Scientist: The target is a bacterial protein-tyrosine-phosphatase: MTAPIVLTVCLGNICRSPTAEAALREAADEAGLDIEVRSGGTGSWHVGNPPDRRMRQAAGAEDLQLTGTAEQVDAAALRAADLVLAMDRSNLRDLQRLAAAADVTTPIRLFREFDPRAGDDLDVPDPYDGGPDGFVEVVDIARRTAREVVTKLASGELPGNLDGAGSDDDDGAGDLDETGGDTA

The starting design is a 64-residue minibinder: QLSPADIERIVRDPELRRAALDRLVAEGKLPAPVAENADKDPMSFDRLYEALRREAEEEARRRR

Where do they meet?

Colleague: Mostly on target loops bearing Leu11, Ser44, Trp45, His46 and Asp126, beside helical Arg54, Asp94 and Tyr128. The binder's first and fourth helices supply most contacts. All structures and outcomes here are computed, with no experimental check.

Scientist: What do P42R and D46V do?

Colleague: They are predicted to be very damaging, leaving no reliable pose. Binder Pro42 originally rests on target Ile14, while binder Asp46 lies against target Leu11 and hydrogen-bonds to Trp45 and His46. Valine's side chain cannot make those bonds, though either swap could be responsible.

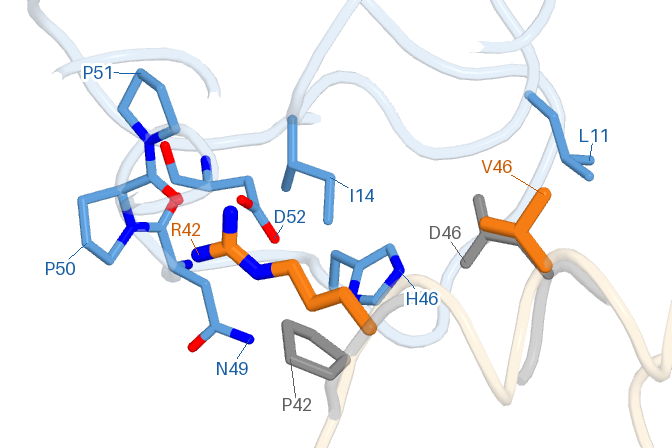
P42R and D46V overlaid on the earlier pose near target Leu11, Ile14 and His46, with old side chains gray, new ones orange and target residues blue. Each close-up shows one of several predicted models, with close polar atoms joined by dashes; the text goes by what most predictions agree on, which may be fewer bonds.

Scientist: And D41E with R47H?

Colleague: That variant is a poorer predicted binder. The binder's loop residue 41 keeps its salt bridge to target Arg54. Histidine at 47 still touches target Tyr128 but loses arginine's bridge to Asp126, plausibly because it is shorter and mostly neutral. Binder Pro42 also leaves target Ile14.

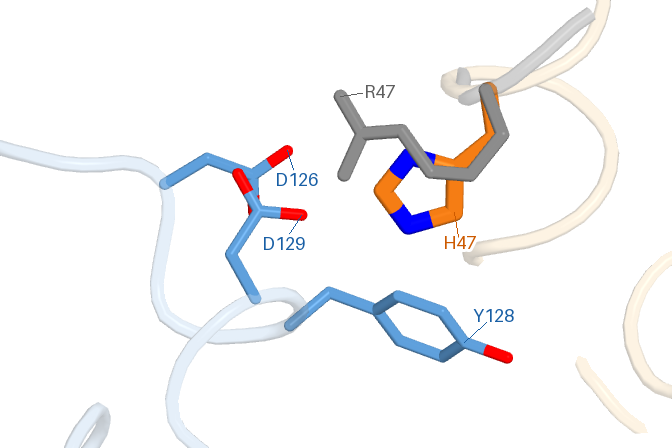
R47H with target Asp126, Tyr128 and Asp129.

Scientist: What about D46R and Y49F?

Colleague: A much poorer predicted binder, with no dependable placement. Arginine puts a long positive chain where binder Asp46 accepts hydrogen bonds. Phenylalanine removes the hydroxyl from binder Tyr49, which lies against target Leu11 and Trp45. Their effects can't be separated.

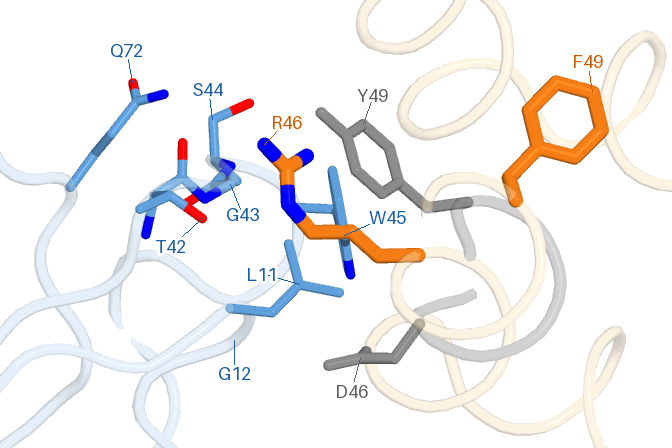
D46R and Y49F overlaid on the earlier pose near target Leu11 and Trp45.

Scientist: F45R with Y49L?

Colleague: The pair is predicted to be severely damaging, and the pose becomes uncertain. Binder Phe45 and Tyr49 both sit against target Trp45, so losing both rings probably strips away much of its nonpolar cover.

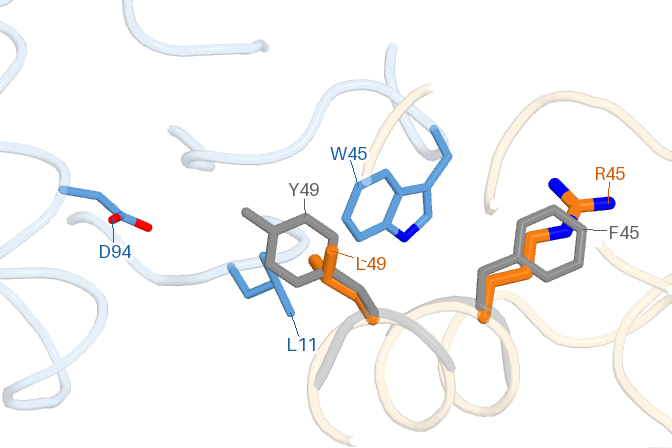
F45R and Y49L overlaid on the earlier pose near target Leu11, Trp45 and Asp94.

Scientist: How does D41W fare with Y49F?

Colleague: It is a far poorer predicted binder, without a trustworthy pose. Tryptophan cannot replace binder Asp41's charge pairing with target Arg54. But Y49F appears in another damaging pair, so the missing hydroxyl remains a suspect.

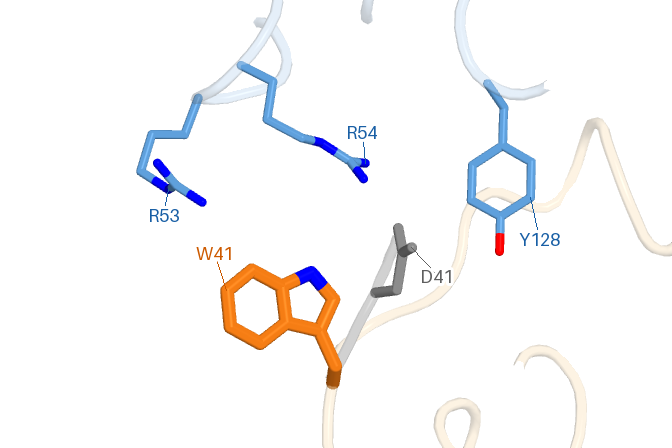
D41W overlaid on the earlier pose near target Arg54 and Tyr128.

Scientist: V34A and P42K?

Colleague: Together they are predicted to be damaging. In the binder's third helix, the smaller alanine loses valine's contact with target Tyr128. Lysine gives up proline's packing against target Ile14 and only grazes Trp45, His46 and Asn49. Both losses may contribute.

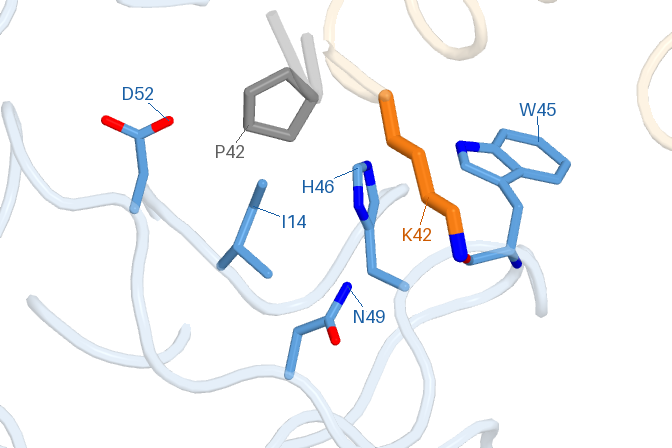
P42K with target Ile14, Trp45, His46 and Asn49.

Scientist: What happens with F45A and D46I?

Colleague: The variant is a much poorer predicted binder, with no convincing pose. Alanine removes a ring from target Trp45, and isoleucine cannot supply aspartate's hydrogen bonds to Trp45 and His46. That patch seems to need more than hydrophobicity.

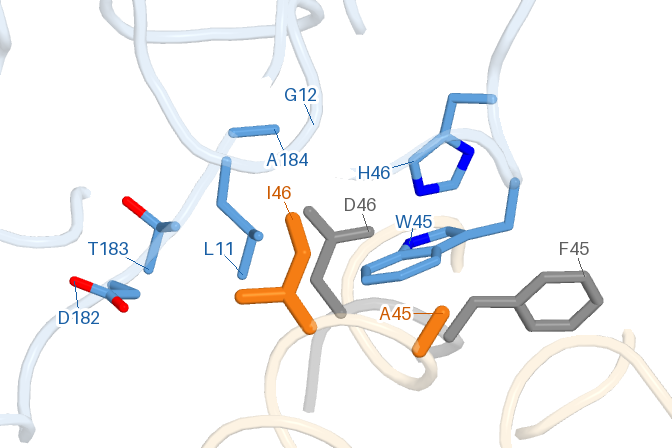
F45A and D46I with target Leu11, Trp45 and His46.

Scientist: M43L with E50Y?

Colleague: These are predicted to be tolerated, with about the same result. Leucine keeps methionine's contacts with target Ile14, Cys15 and Tyr128 and adds Phe135. Tyrosine stays against target Leu11, removes a negative charge near Asp126, and hydrogen-bonds to Arg16 and Asp88. Binder Tyr49 and Arg53 gain hydrogen bonds too, but binder Pro42 leaves target Ile14 and binder Arg47 loses its salt bridge. Gains and losses may cancel, and the starting design stays the best so far.

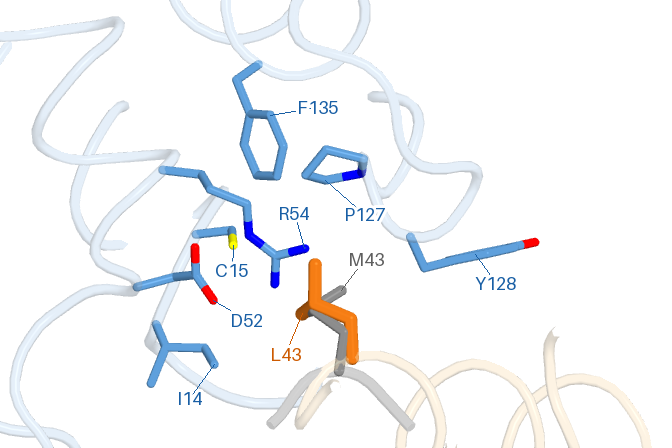
M43L with target Ile14, Cys15, Tyr128 and Phe135.

Scientist: E8S and D41R?

Colleague: They are predicted to be highly damaging, with no credible pose. Binder Glu8, in the first helix, hydrogen-bonds to target Ser44, including its backbone, and leans on Trp45. Serine may fall short. Arginine at binder position 41 would also face target Arg54 with a like charge.

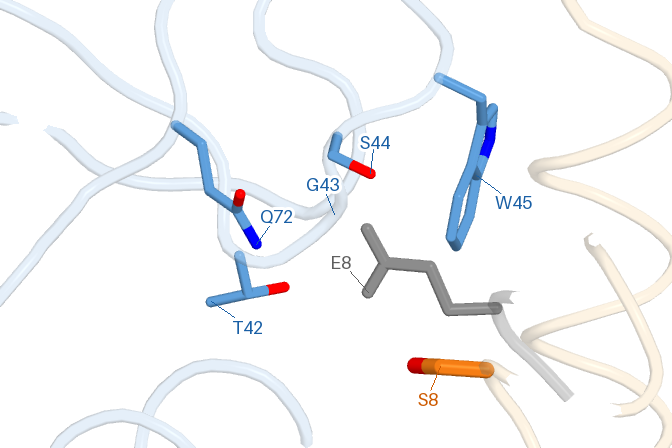
E8S with target Ser44, Trp45 and Gln72.

Scientist: R12S with E50P?

Colleague: A far poorer predicted binder, whose placement is unclear. Binder Arg12 originally hydrogen-bonds to target Ser44, and binder Glu50 touches target Leu11. Proline in the middle of the fourth helix could distort it, though that isn't tested alone.

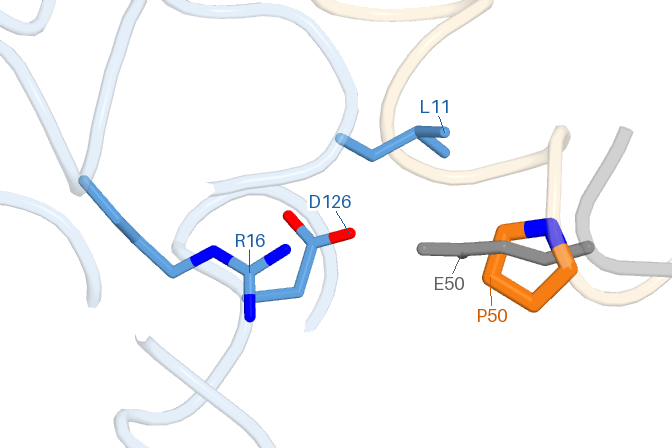
E50P overlaid on the earlier pose near target Leu11, Arg16 and Asp126.

Scientist: D41F and Y49S?

Colleague: This pair is predicted to be very damaging and yields no reliable pose. Phenylalanine offers target Arg54 no counter-charge, and serine lacks the ring that covers target Leu11 and Trp45. Either could explain it.

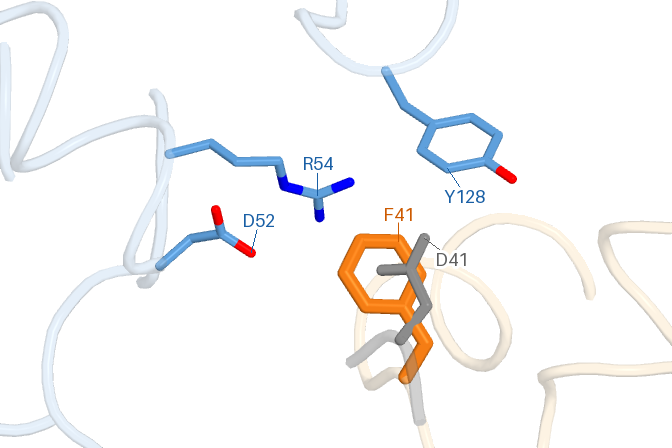
D41F overlaid on the earlier pose near target Asp52, Arg54 and Tyr128.

Scientist: What about R47K with Y49I?

Colleague: It is a much poorer predicted binder, although the local contacts hold. Lysine bridges to target Asp126 and now Asp129, isoleucine still meets target Leu11 and Trp45, and binder Met43 gains contacts. However, binder Glu8 and Arg12 lose their hydrogen bonds to target Ser44, suggesting a costly shift at the first helix.

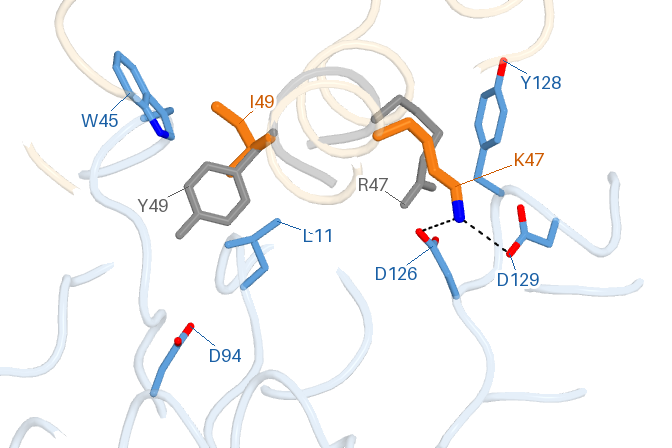
R47K and Y49I with target Leu11, Trp45, Asp126, Tyr128 and Asp129.

Scientist: E8K and E50A?

Colleague: The predicted effect is severely damaging, with no dependable pose. Lysine cannot accept hydrogen bonds as binder Glu8 can at target Ser44. Alanine removes a charge near target Asp126, but probably some packing against Leu11 too.

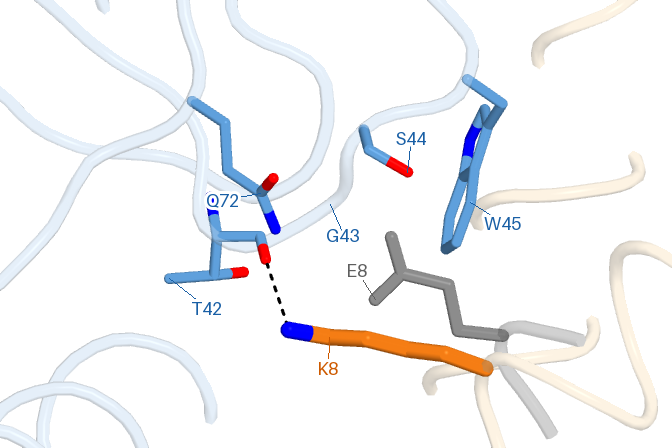
E8K with target Ser44, Trp45 and Gln72.

Scientist: E8D with R12A?

Colleague: That is predicted to be advantageous, and it becomes the best design so far. Aspartate keeps glutamate's contacts with target Ser44 and Trp45 and adds a hydrogen bond to Gln72. Alanine only brushes that loop, so arginine's bond to target Ser44 appears dispensable here. The shorter acid may fit better, but neither swap can take sole credit.

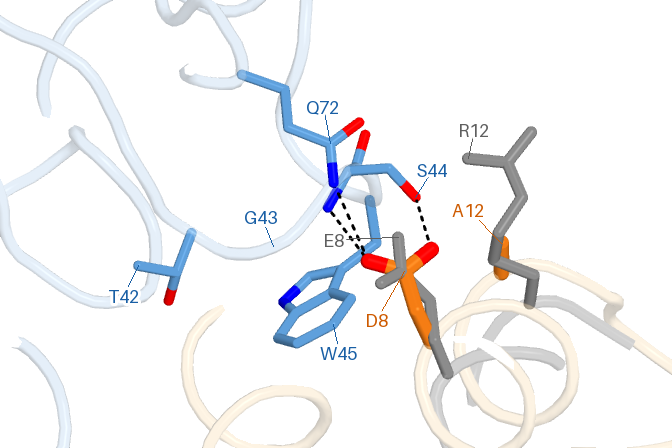
E8D and R12A with target Ser44, Trp45 and Gln72.

Scientist: On that new design, E50S and R53K?

Colleague: They give a far poorer predicted binder with an uncertain pose. Serine offers less surface to target Leu11. Binder Arg53 pairs with target Asp94 close to positive Arg93 and Arg97, and lysine may not reproduce that geometry despite keeping the charge.

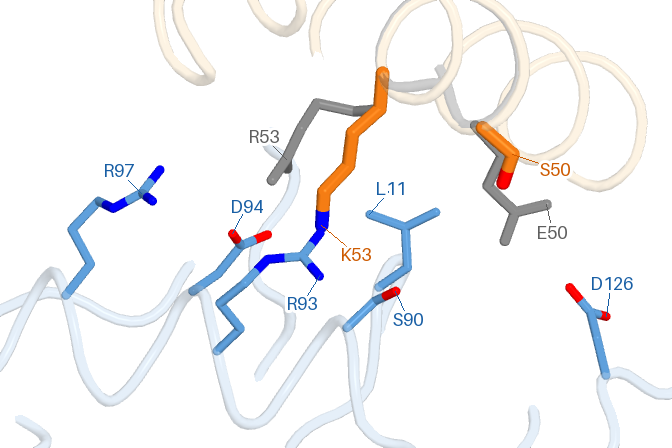
E50S and R53K overlaid on the earlier pose near target Leu11, Arg93, Asp94 and Arg97.

Scientist: D8S with P42Y?

Colleague: These are predicted to be highly damaging, leaving no convincing placement. Serine removes the carboxylate that engages target Ser44 and Gln72, while tyrosine puts a bulky ring where proline meets target Ile14. Either may be the cause.

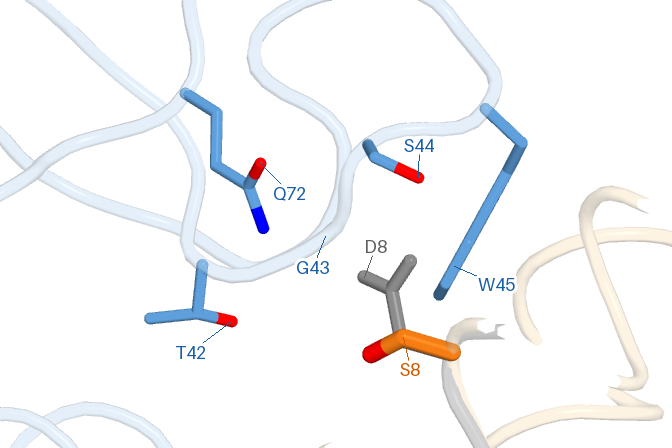
D8S overlaid on the earlier pose near target Ser44, Trp45 and Gln72.

Scientist: K40E and S44L?

Colleague: This variant is a better predicted binder and becomes the best design so far. Binder Ser44, in the fourth helix, only skims target Tyr128, whereas leucine settles against the ring. Binder Met43 gains target Phe135, though binder Asp41 loses touch with target Tyr128. Neither residue at binder position 40 makes steady contact. Added nonpolar packing is the likelier explanation, but the charge reversal could contribute.

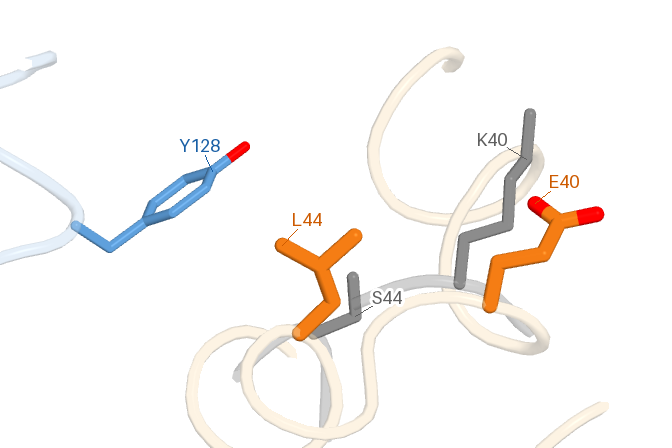
K40E and S44L with target Tyr128.

Scientist: Which design is best overall?

Colleague: The one carrying E8D, R12A, K40E and S44L, a far better predicted binder than the start, with a confidently modelled interface: QLSPADIDRIVADPELRRAALDRLVAEGKLPAPVAENADEDPMLFDRLYEALRREAEEEARRRR

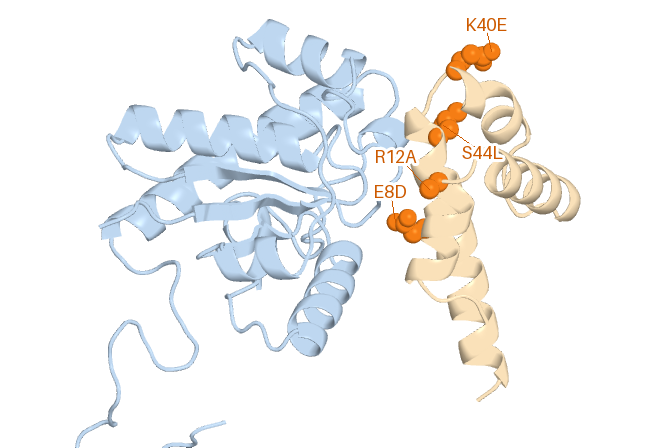
The final complex, with the target pale blue, the binder pale orange and side chains that differ from the start as orange spheres.

Scientist: So what does this target want?

Colleague: The predictions favor surrounding target Trp45 with binder Val11, aromatics at 45 and 49, and Asp46, which also hydrogen-bonds to target His46. They favor an acid at binder position 8 for target Ser44, and nonpolar side chains at binder 43 and 44 for target Tyr128. Binder Asp41 pairs with target Arg54, binder Arg53 with target Asp94, and binder Arg47 with target Asp126 or, in the final design, Asp129.

They disfavor removing the acids at binder 8, 41 and 46, replacing Tyr49 or Pro42, and putting proline or small residues at 50, where tyrosine is tolerated. Because every variant pairs its swaps, these single-position preferences remain inferences.